# A nanobody against a Burkholderiales transcriptional regulator

The starting design is a 121-residue nanobody that meets its target, a transcriptional regulator from Burkholderiales, with CDR2, CDR3 and one face of its framework.

Target sequence, possibly a single domain: MKLHTYLSQERGRAAMLARALRVKPPTISEWRRGVKRVPITQCLPIERATGGEVTRADLRDDWRTVWPDYKQKPSKRK

Starting nanobody: QVQLQESGGGLVQPGGSLRLSCAASGRTLRIPGASWFRQAPGKEREFVAVAIWSIGLTFYADSVQGRFTVSRDDAKNTVYLQMNSLKPEDTAVYYCAIDFLEGGYYYADYWGQGTQVTVSS

The predicted pose of the binder on its target:
């Protein structure tokens, strides 16, 4: 799910994520609003911290360029 | 502006070891996180490792888990990938991506040019 959606589902998620990543709360706010793009290095930590609910594909629209091997889409034809 | 230069690649026999370096030039205070990727001939780039030292997090692709280690030397503005027990399947161009902090600002998505690693007898 998108970061904004994840953070909106329960109170305190933004604060908990900021603590888990040791970033300031304004950083989380900027990421959820799309004002700043989530750094490549932070995508897997966020995915892990959210238990897979927010994936690197949810965090960056260029995820296919950065992680072309991600999602491990099965080769259904081969 | 920050520039990254990978080095330490080369030809090594199976079972051997290499340490890759990713040196940042320019003004930096610290490197809170880095990631390594690789691209073998005829294949797509794949994830190798990520480290976020501020939170003690490291994460490795299954194919390299237990053989590769990411580290840093802040005094040299350098990130390392220690590669042990190398296999022919590890043959690729290796790339680093780093973040850094300067003046309290977080800078991200800096990429190196790549260094070739070849594992062959």
């Amino acid at each position: 799910m998108k970061l904004h959606t994840y953070l909106s589902q329960e109170r305190g998620r933004a604060a908990m994520l900021a603590r888990a990543l040791r970033v300031k709360p304004p950083t989380i706010s900027e990421w959820r609003r799309g004002v700043k793009r989530v750094p490549i290095t932070q995508c897997l930590p966020i995915e892990r911290a959210t238990g897979g609910e927010v994936t690197r594909a949810d965090l960056r629209d260029d995820w296919r360029t950065v992680w072309p091997d991600y999602k491990q889409k099965p080769s259904k034809r081969k | 502006q920050v520039q990254l230069q990978e080095s330490g690649g080369g030809l090594v026999q199976p079972g051997g070891s290499l340490r890759l370096s990713c040196a940042a030039s320019g003004r930096t205070l610290r490197i809170p996180g880095a990631s390594w990727f690789r691209q073998a001939p005829g294949k797509e780039r794949e994830f190798v490792a990520v480290a976020i030292w501020s939170i003690g997090l490291t994460f490795y692709a299954d194919s390299v888990q237990g053989r590769f280690t990411v580290s840093r030397d802040d005094a040299k503005n350098t990130v390392y990938l220690q590669m042990n027990s190398l296999k022919p399947e590890d043959t690729a161009v290796y790339y680093c991506a780093i973040d850094f902090l300067e003046g309290g600002y977080y800078y991200a998505d800096y990429w190196g040019q790549g260094t070739q690693v070849t594992v062959s007898s």

Numbering is sequential along each chain. Framework residues F37 and W111 cover target I40, while CDR2 lies across target T41, L44, P45 and R48. In CDR3, D99 hydrogen-bonds to target T41, and D109 forms salt bridges with target R37 and R60. All structures and outcomes here are computed predictions, not measurements.

## Around target I40 and T41

The first trial is A97->H, at a CDR3 alanine with no stable target contact. This binder is predicted to bind about as strongly as the start, so alanine stays. The histidine reaches target I40, but binder F37 loses that same contact, so one interaction may simply replace another.

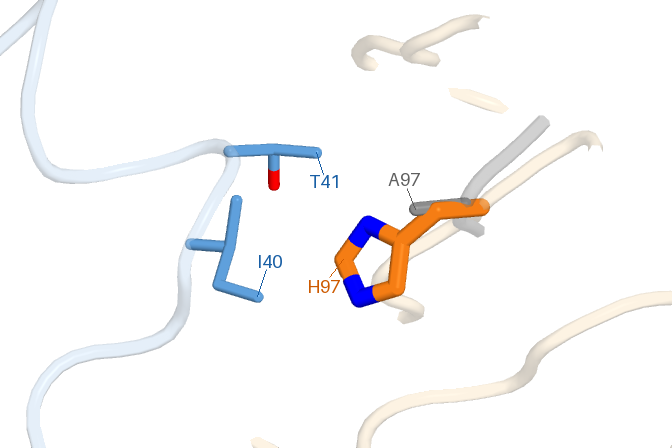
A97->H beside target I40 and T41, with the old side chain gray, the new one orange and target residues blue. In every panel, a dashed line is a polar contact in that particular model; some don't hold up in repeat predictions, and the text doesn't count them.

G33->H replaces a CDR1 glycine that only grazes target T41. The change is expected to weaken binding and is dropped. No reliable bound arrangement emerges, so crowding by the histidine ring is only a guess.

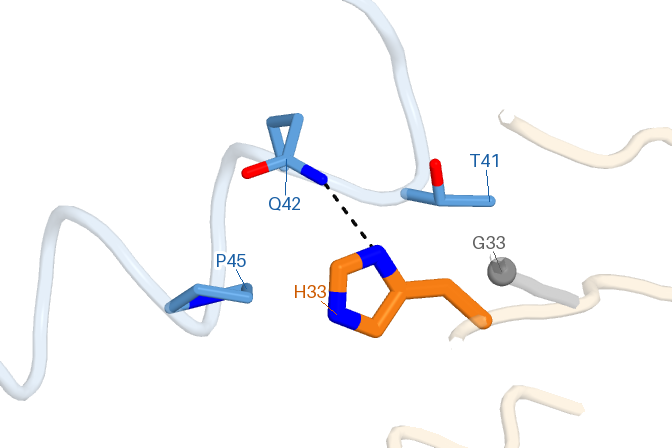
G33->H with target T41, Q42 and P45.

## CDR2 on the target helix, and the edge of CDR3

In CDR2, L57->F changes a leucine resting on target P45 and R48. With phenylalanine in place, the modelled binder plausibly binds better, and it becomes the best design so far. The ring keeps both contacts and adds target L44, probably covering more of this helix's nonpolar surface.

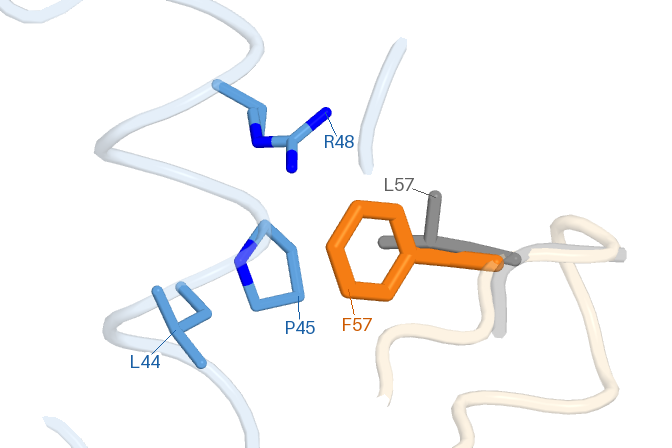
L57->F with target L44, P45 and R48.

Y105->E replaces a CDR3 tyrosine that has no lasting contact with the target. This binder is predicted to bind more strongly, and the change is kept. The glutamate finds no steady partner in this model either, and binder Y106 loosens from target P39, so the contacts don't explain the gain.

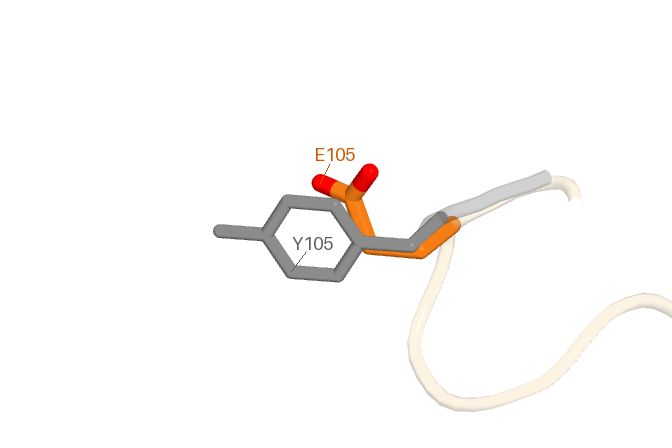
Y105->E, with no target residue near enough to draw.

F57->W enlarges the ring lying against target L44, P45 and R48. The change is expected to weaken binding, so phenylalanine stays. Tryptophan touches the same residues, which leaves the cause unclear, though its bulk may fit less comfortably.

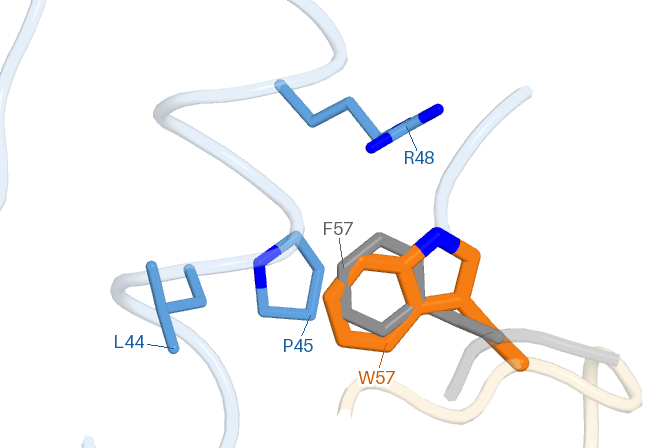
F57->W with target L44, P45 and R48.

F57->M puts a flexible chain where the ring covers that patch. With methionine there, the prediction is for plausibly poorer binding, and it is not kept. It holds target P45 and R48 but misses L44, as the original leucine does, suggesting that reaching L44 is part of phenylalanine's advantage.

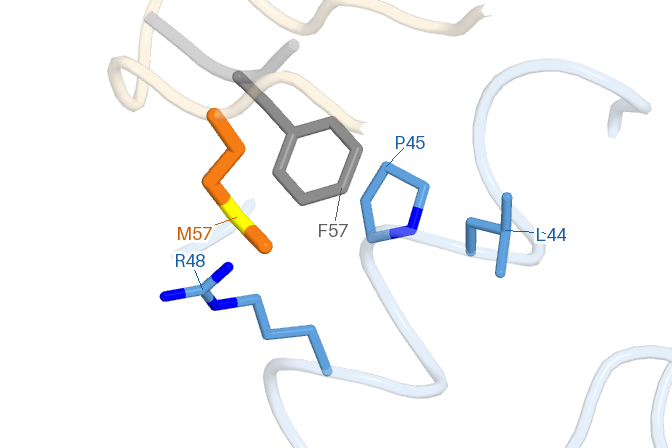
F57->M beside target L44, P45 and R48.

F57->S trades the same ring for a small polar side chain. This binder is computed to bind far more weakly than the best design so far. Serine only brushes target P45. Binder F59 picks up a contact there, apparently too little to replace the missing ring.

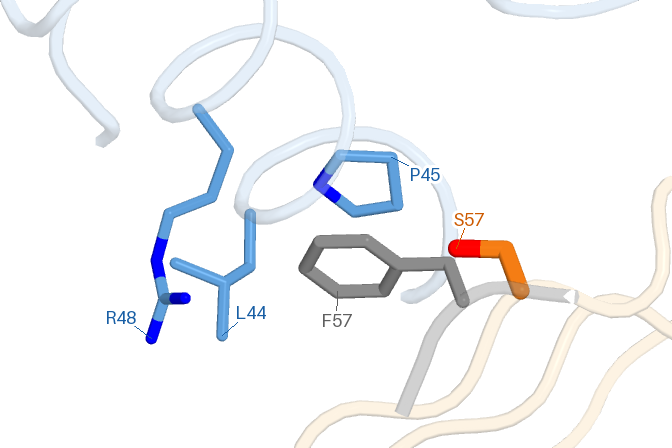
F57->S near target L44, P45 and R48.

F57->V tries a short, branched hydrophobe in place of the ring spanning target L44, P45 and R48. It is expected to weaken binding, and F57 remains. Valine makes no stable contact, so being nonpolar seems insufficient without the length to reach the helix.

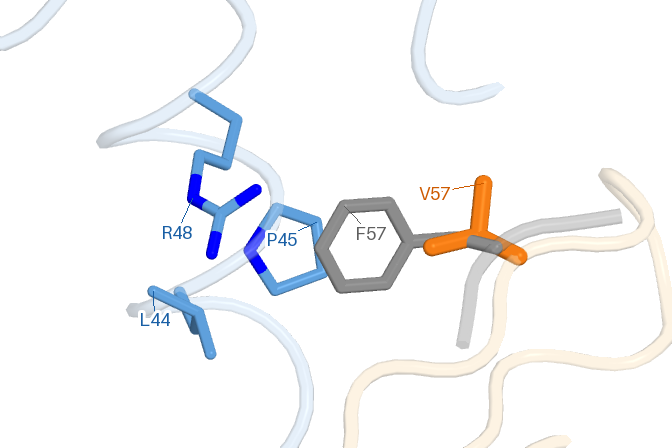
F57->V with target L44, P45 and R48.

## The loops over target P39 to Q42

D99->P changes the CDR3 aspartate that both leans on and hydrogen-bonds to target T41. With proline in place, the modelled binder plausibly binds far worse, so aspartate stays. Proline still touches target T41, but the hydrogen bond goes, as does the salt bridge from binder D109 to target R37. Its rigid ring may distort the loop as well as removing a polar partner.

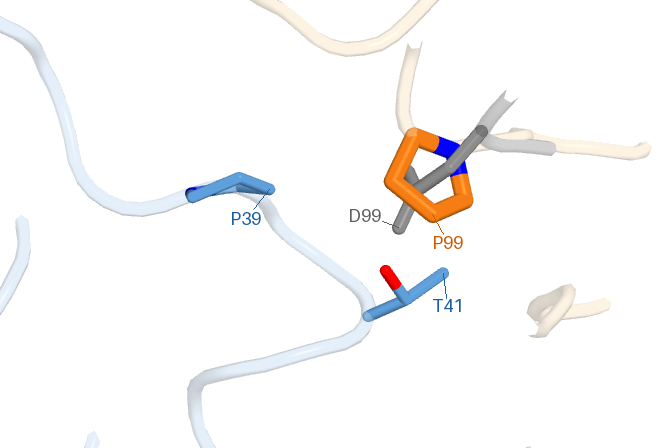
D99->P with target P39 and T41.

G33->T adds a side chain to the glycine that skims target T41. Predicted binding is much weaker, and glycine is retained. Threonine sits against target T41 and hydrogen-bonds to it, yet binder D109 loses its salt bridge to target R37. Taken with the histidine result, this suggests that bulk here disturbs how the binder seats, even when it adds a local bond.

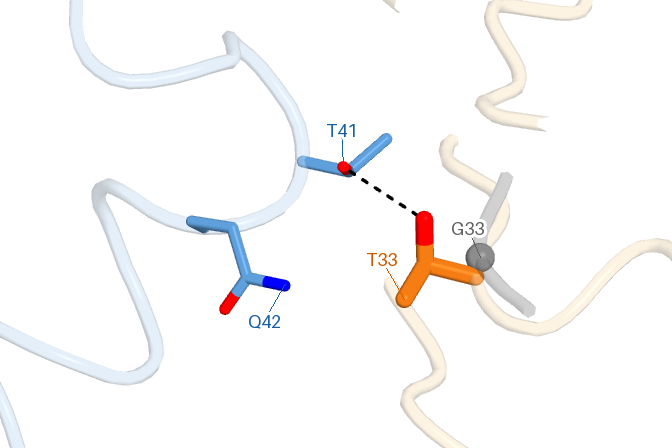
G33->T with target T41 and Q42.

The next trial combines I52->V and Y106->F. Binder I52 rests on target T41, while Y106 at this stage only lightly touches target P39, T41 and Q42. The pair is expected to improve binding, and both are carried forward. V52 keeps the T41 contact, F106 settles onto target P39, and binder I55 reaches target P45. Slightly smaller side chains may allow a closer fit, but this trial cannot divide the credit.

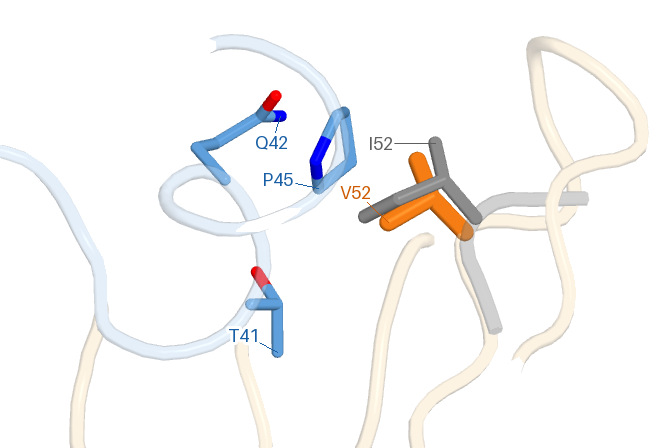
I52->V with target T41, Q42 and P45.

## CDR2 and neighboring CDR1

F57->G removes the side chain covering target L44, P45 and R48. With glycine there, the modelled binder plausibly binds worse, and the change is dropped. Glycine has no steady contact. Binder F59 now meets target P45 and R48, which may compensate in part.

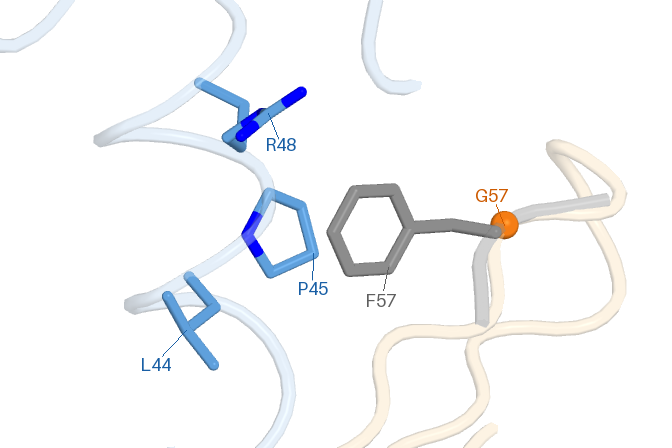
F57->G with target L44, P45 and R48.

P32->A changes a CDR1 proline with no persistent target contact. This binder is predicted to bind more strongly and becomes the best design so far. Alanine has no steady contact either, but binder D99 gains contact with target P39 and hydrogen bonds to the backbone of target I40 and T41. Meanwhile, framework E46 and F47 lose their packing against target D69 and L44, respectively. The benefit is probably indirect, with a less constrained CDR1 letting CDR3 settle.

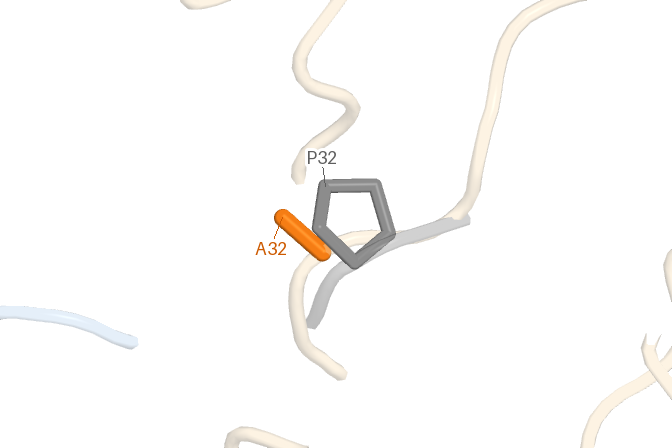
P32->A, with no target residue within drawing distance.

S54->D replaces a CDR2 serine in glancing contact with target L21 and R22. It is expected to leave binding about as it is, so serine stays. The aspartate residue makes a backbone hydrogen bond to target R22 but no salt bridge, so its charge seems to go unused.

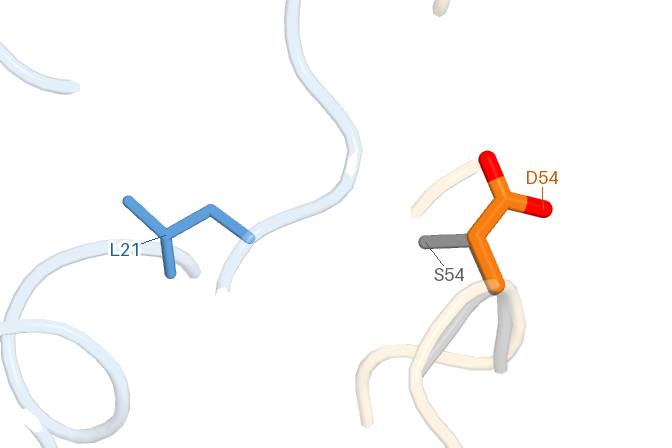
S54->D beside target L21.

F57->D substitutes a carboxylate for the ring on target L44, P45 and R48. With aspartate in place, the modelled binder plausibly binds far worse, and phenylalanine is kept. Aspartate forms no stable contact, even with the positive target R48. As with serine, a short polar group probably leaves the nonpolar patch poorly covered.

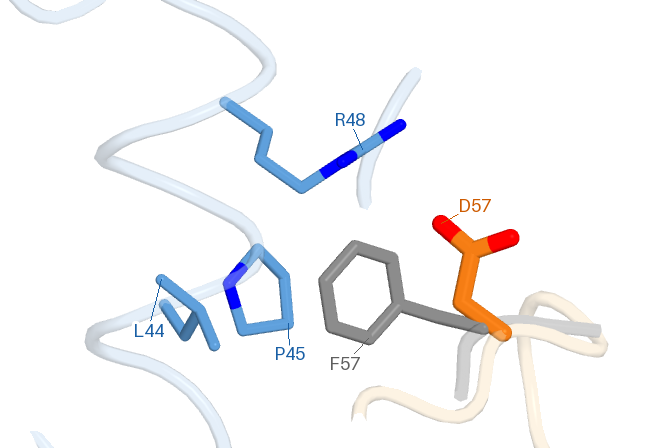
F57->D with target L44, P45 and R48.

## CDR3 against target V23, W31 and P39

F106->Y restores the hydroxyl to a ring that, in the best design so far, nestles among target V23, T27, W31, P39 and Q42. This binder is predicted to bind more weakly, so F106 stays. Tyrosine hydrogen-bonds to target Q42 but loses target T27, and binder D99 loses its bond to the target I40 backbone. Fitting a hydroxyl into this largely nonpolar site may cost more than the new bond returns. This supports phenylalanine on its own, while the separate effect of V52 remains unknown.

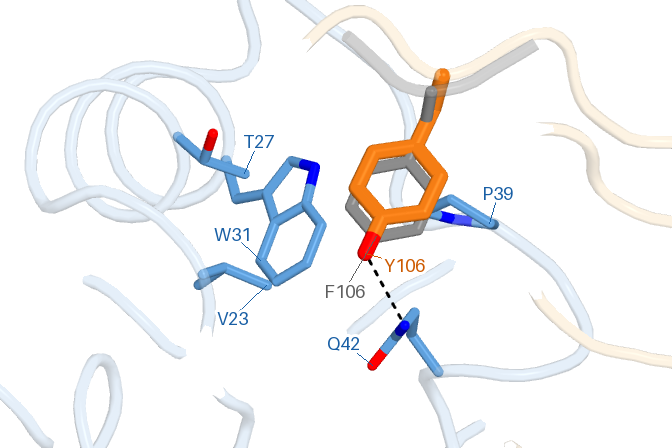
F106->Y with target V23, T27, W31, P39 and Q42.

## The whole interface

The best design overall carries P32->A, I52->V, L57->F, Y105->E and Y106->F. It is predicted to bind far better than the start, with a confidently modelled interface.

Its sequence: QVQLQESGGGLVQPGGSLRLSCAASGRTLRIAGASWFRQAPGKEREFVAVAVWSIGFTFYADSVQGRFTVSRDDAKNTVYLQMNSLKPEDTAVYYCAIDFLEGGEFYADYWGQGTQVTVSS

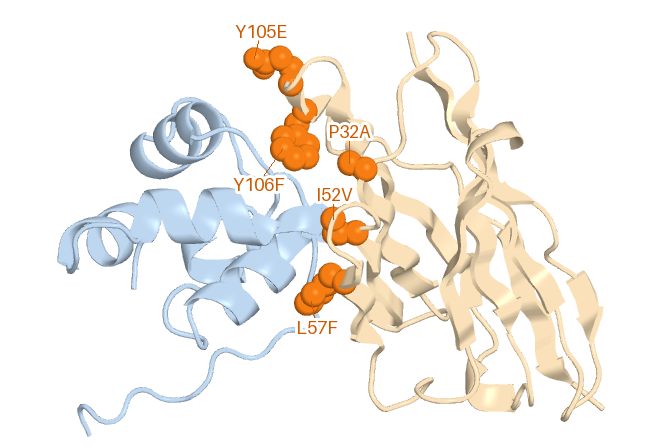
The final complex, with the target pale blue, the binder pale orange and side chains that differ from the start as orange spheres.

The predictions favor a binder centered on target P39, I40 and T41. Framework aromatics F37 and W111 cover target I40, D99 hydrogen-bonds to target T41 and the nearby backbone, and D109 pairs with target R37 and R60. Of these binder residues, only D99 is tested by substitution.

Around that center, they favor phenylalanine at binder 57, spanning target L44, P45 and R48, and at binder 106, against target V23, W31 and P39. They also prefer alanine to proline at binder 32, and glutamate to tyrosine at binder 105. In the final model E105 forms a salt bridge with target K36 but also lies near the like-charged target E30, so its role is less clear.

The changes to avoid, by these predictions, are added bulk at binder G33, proline at 99, a ring hydroxyl at 106, and any of the tested replacements for F57, especially the short polar ones.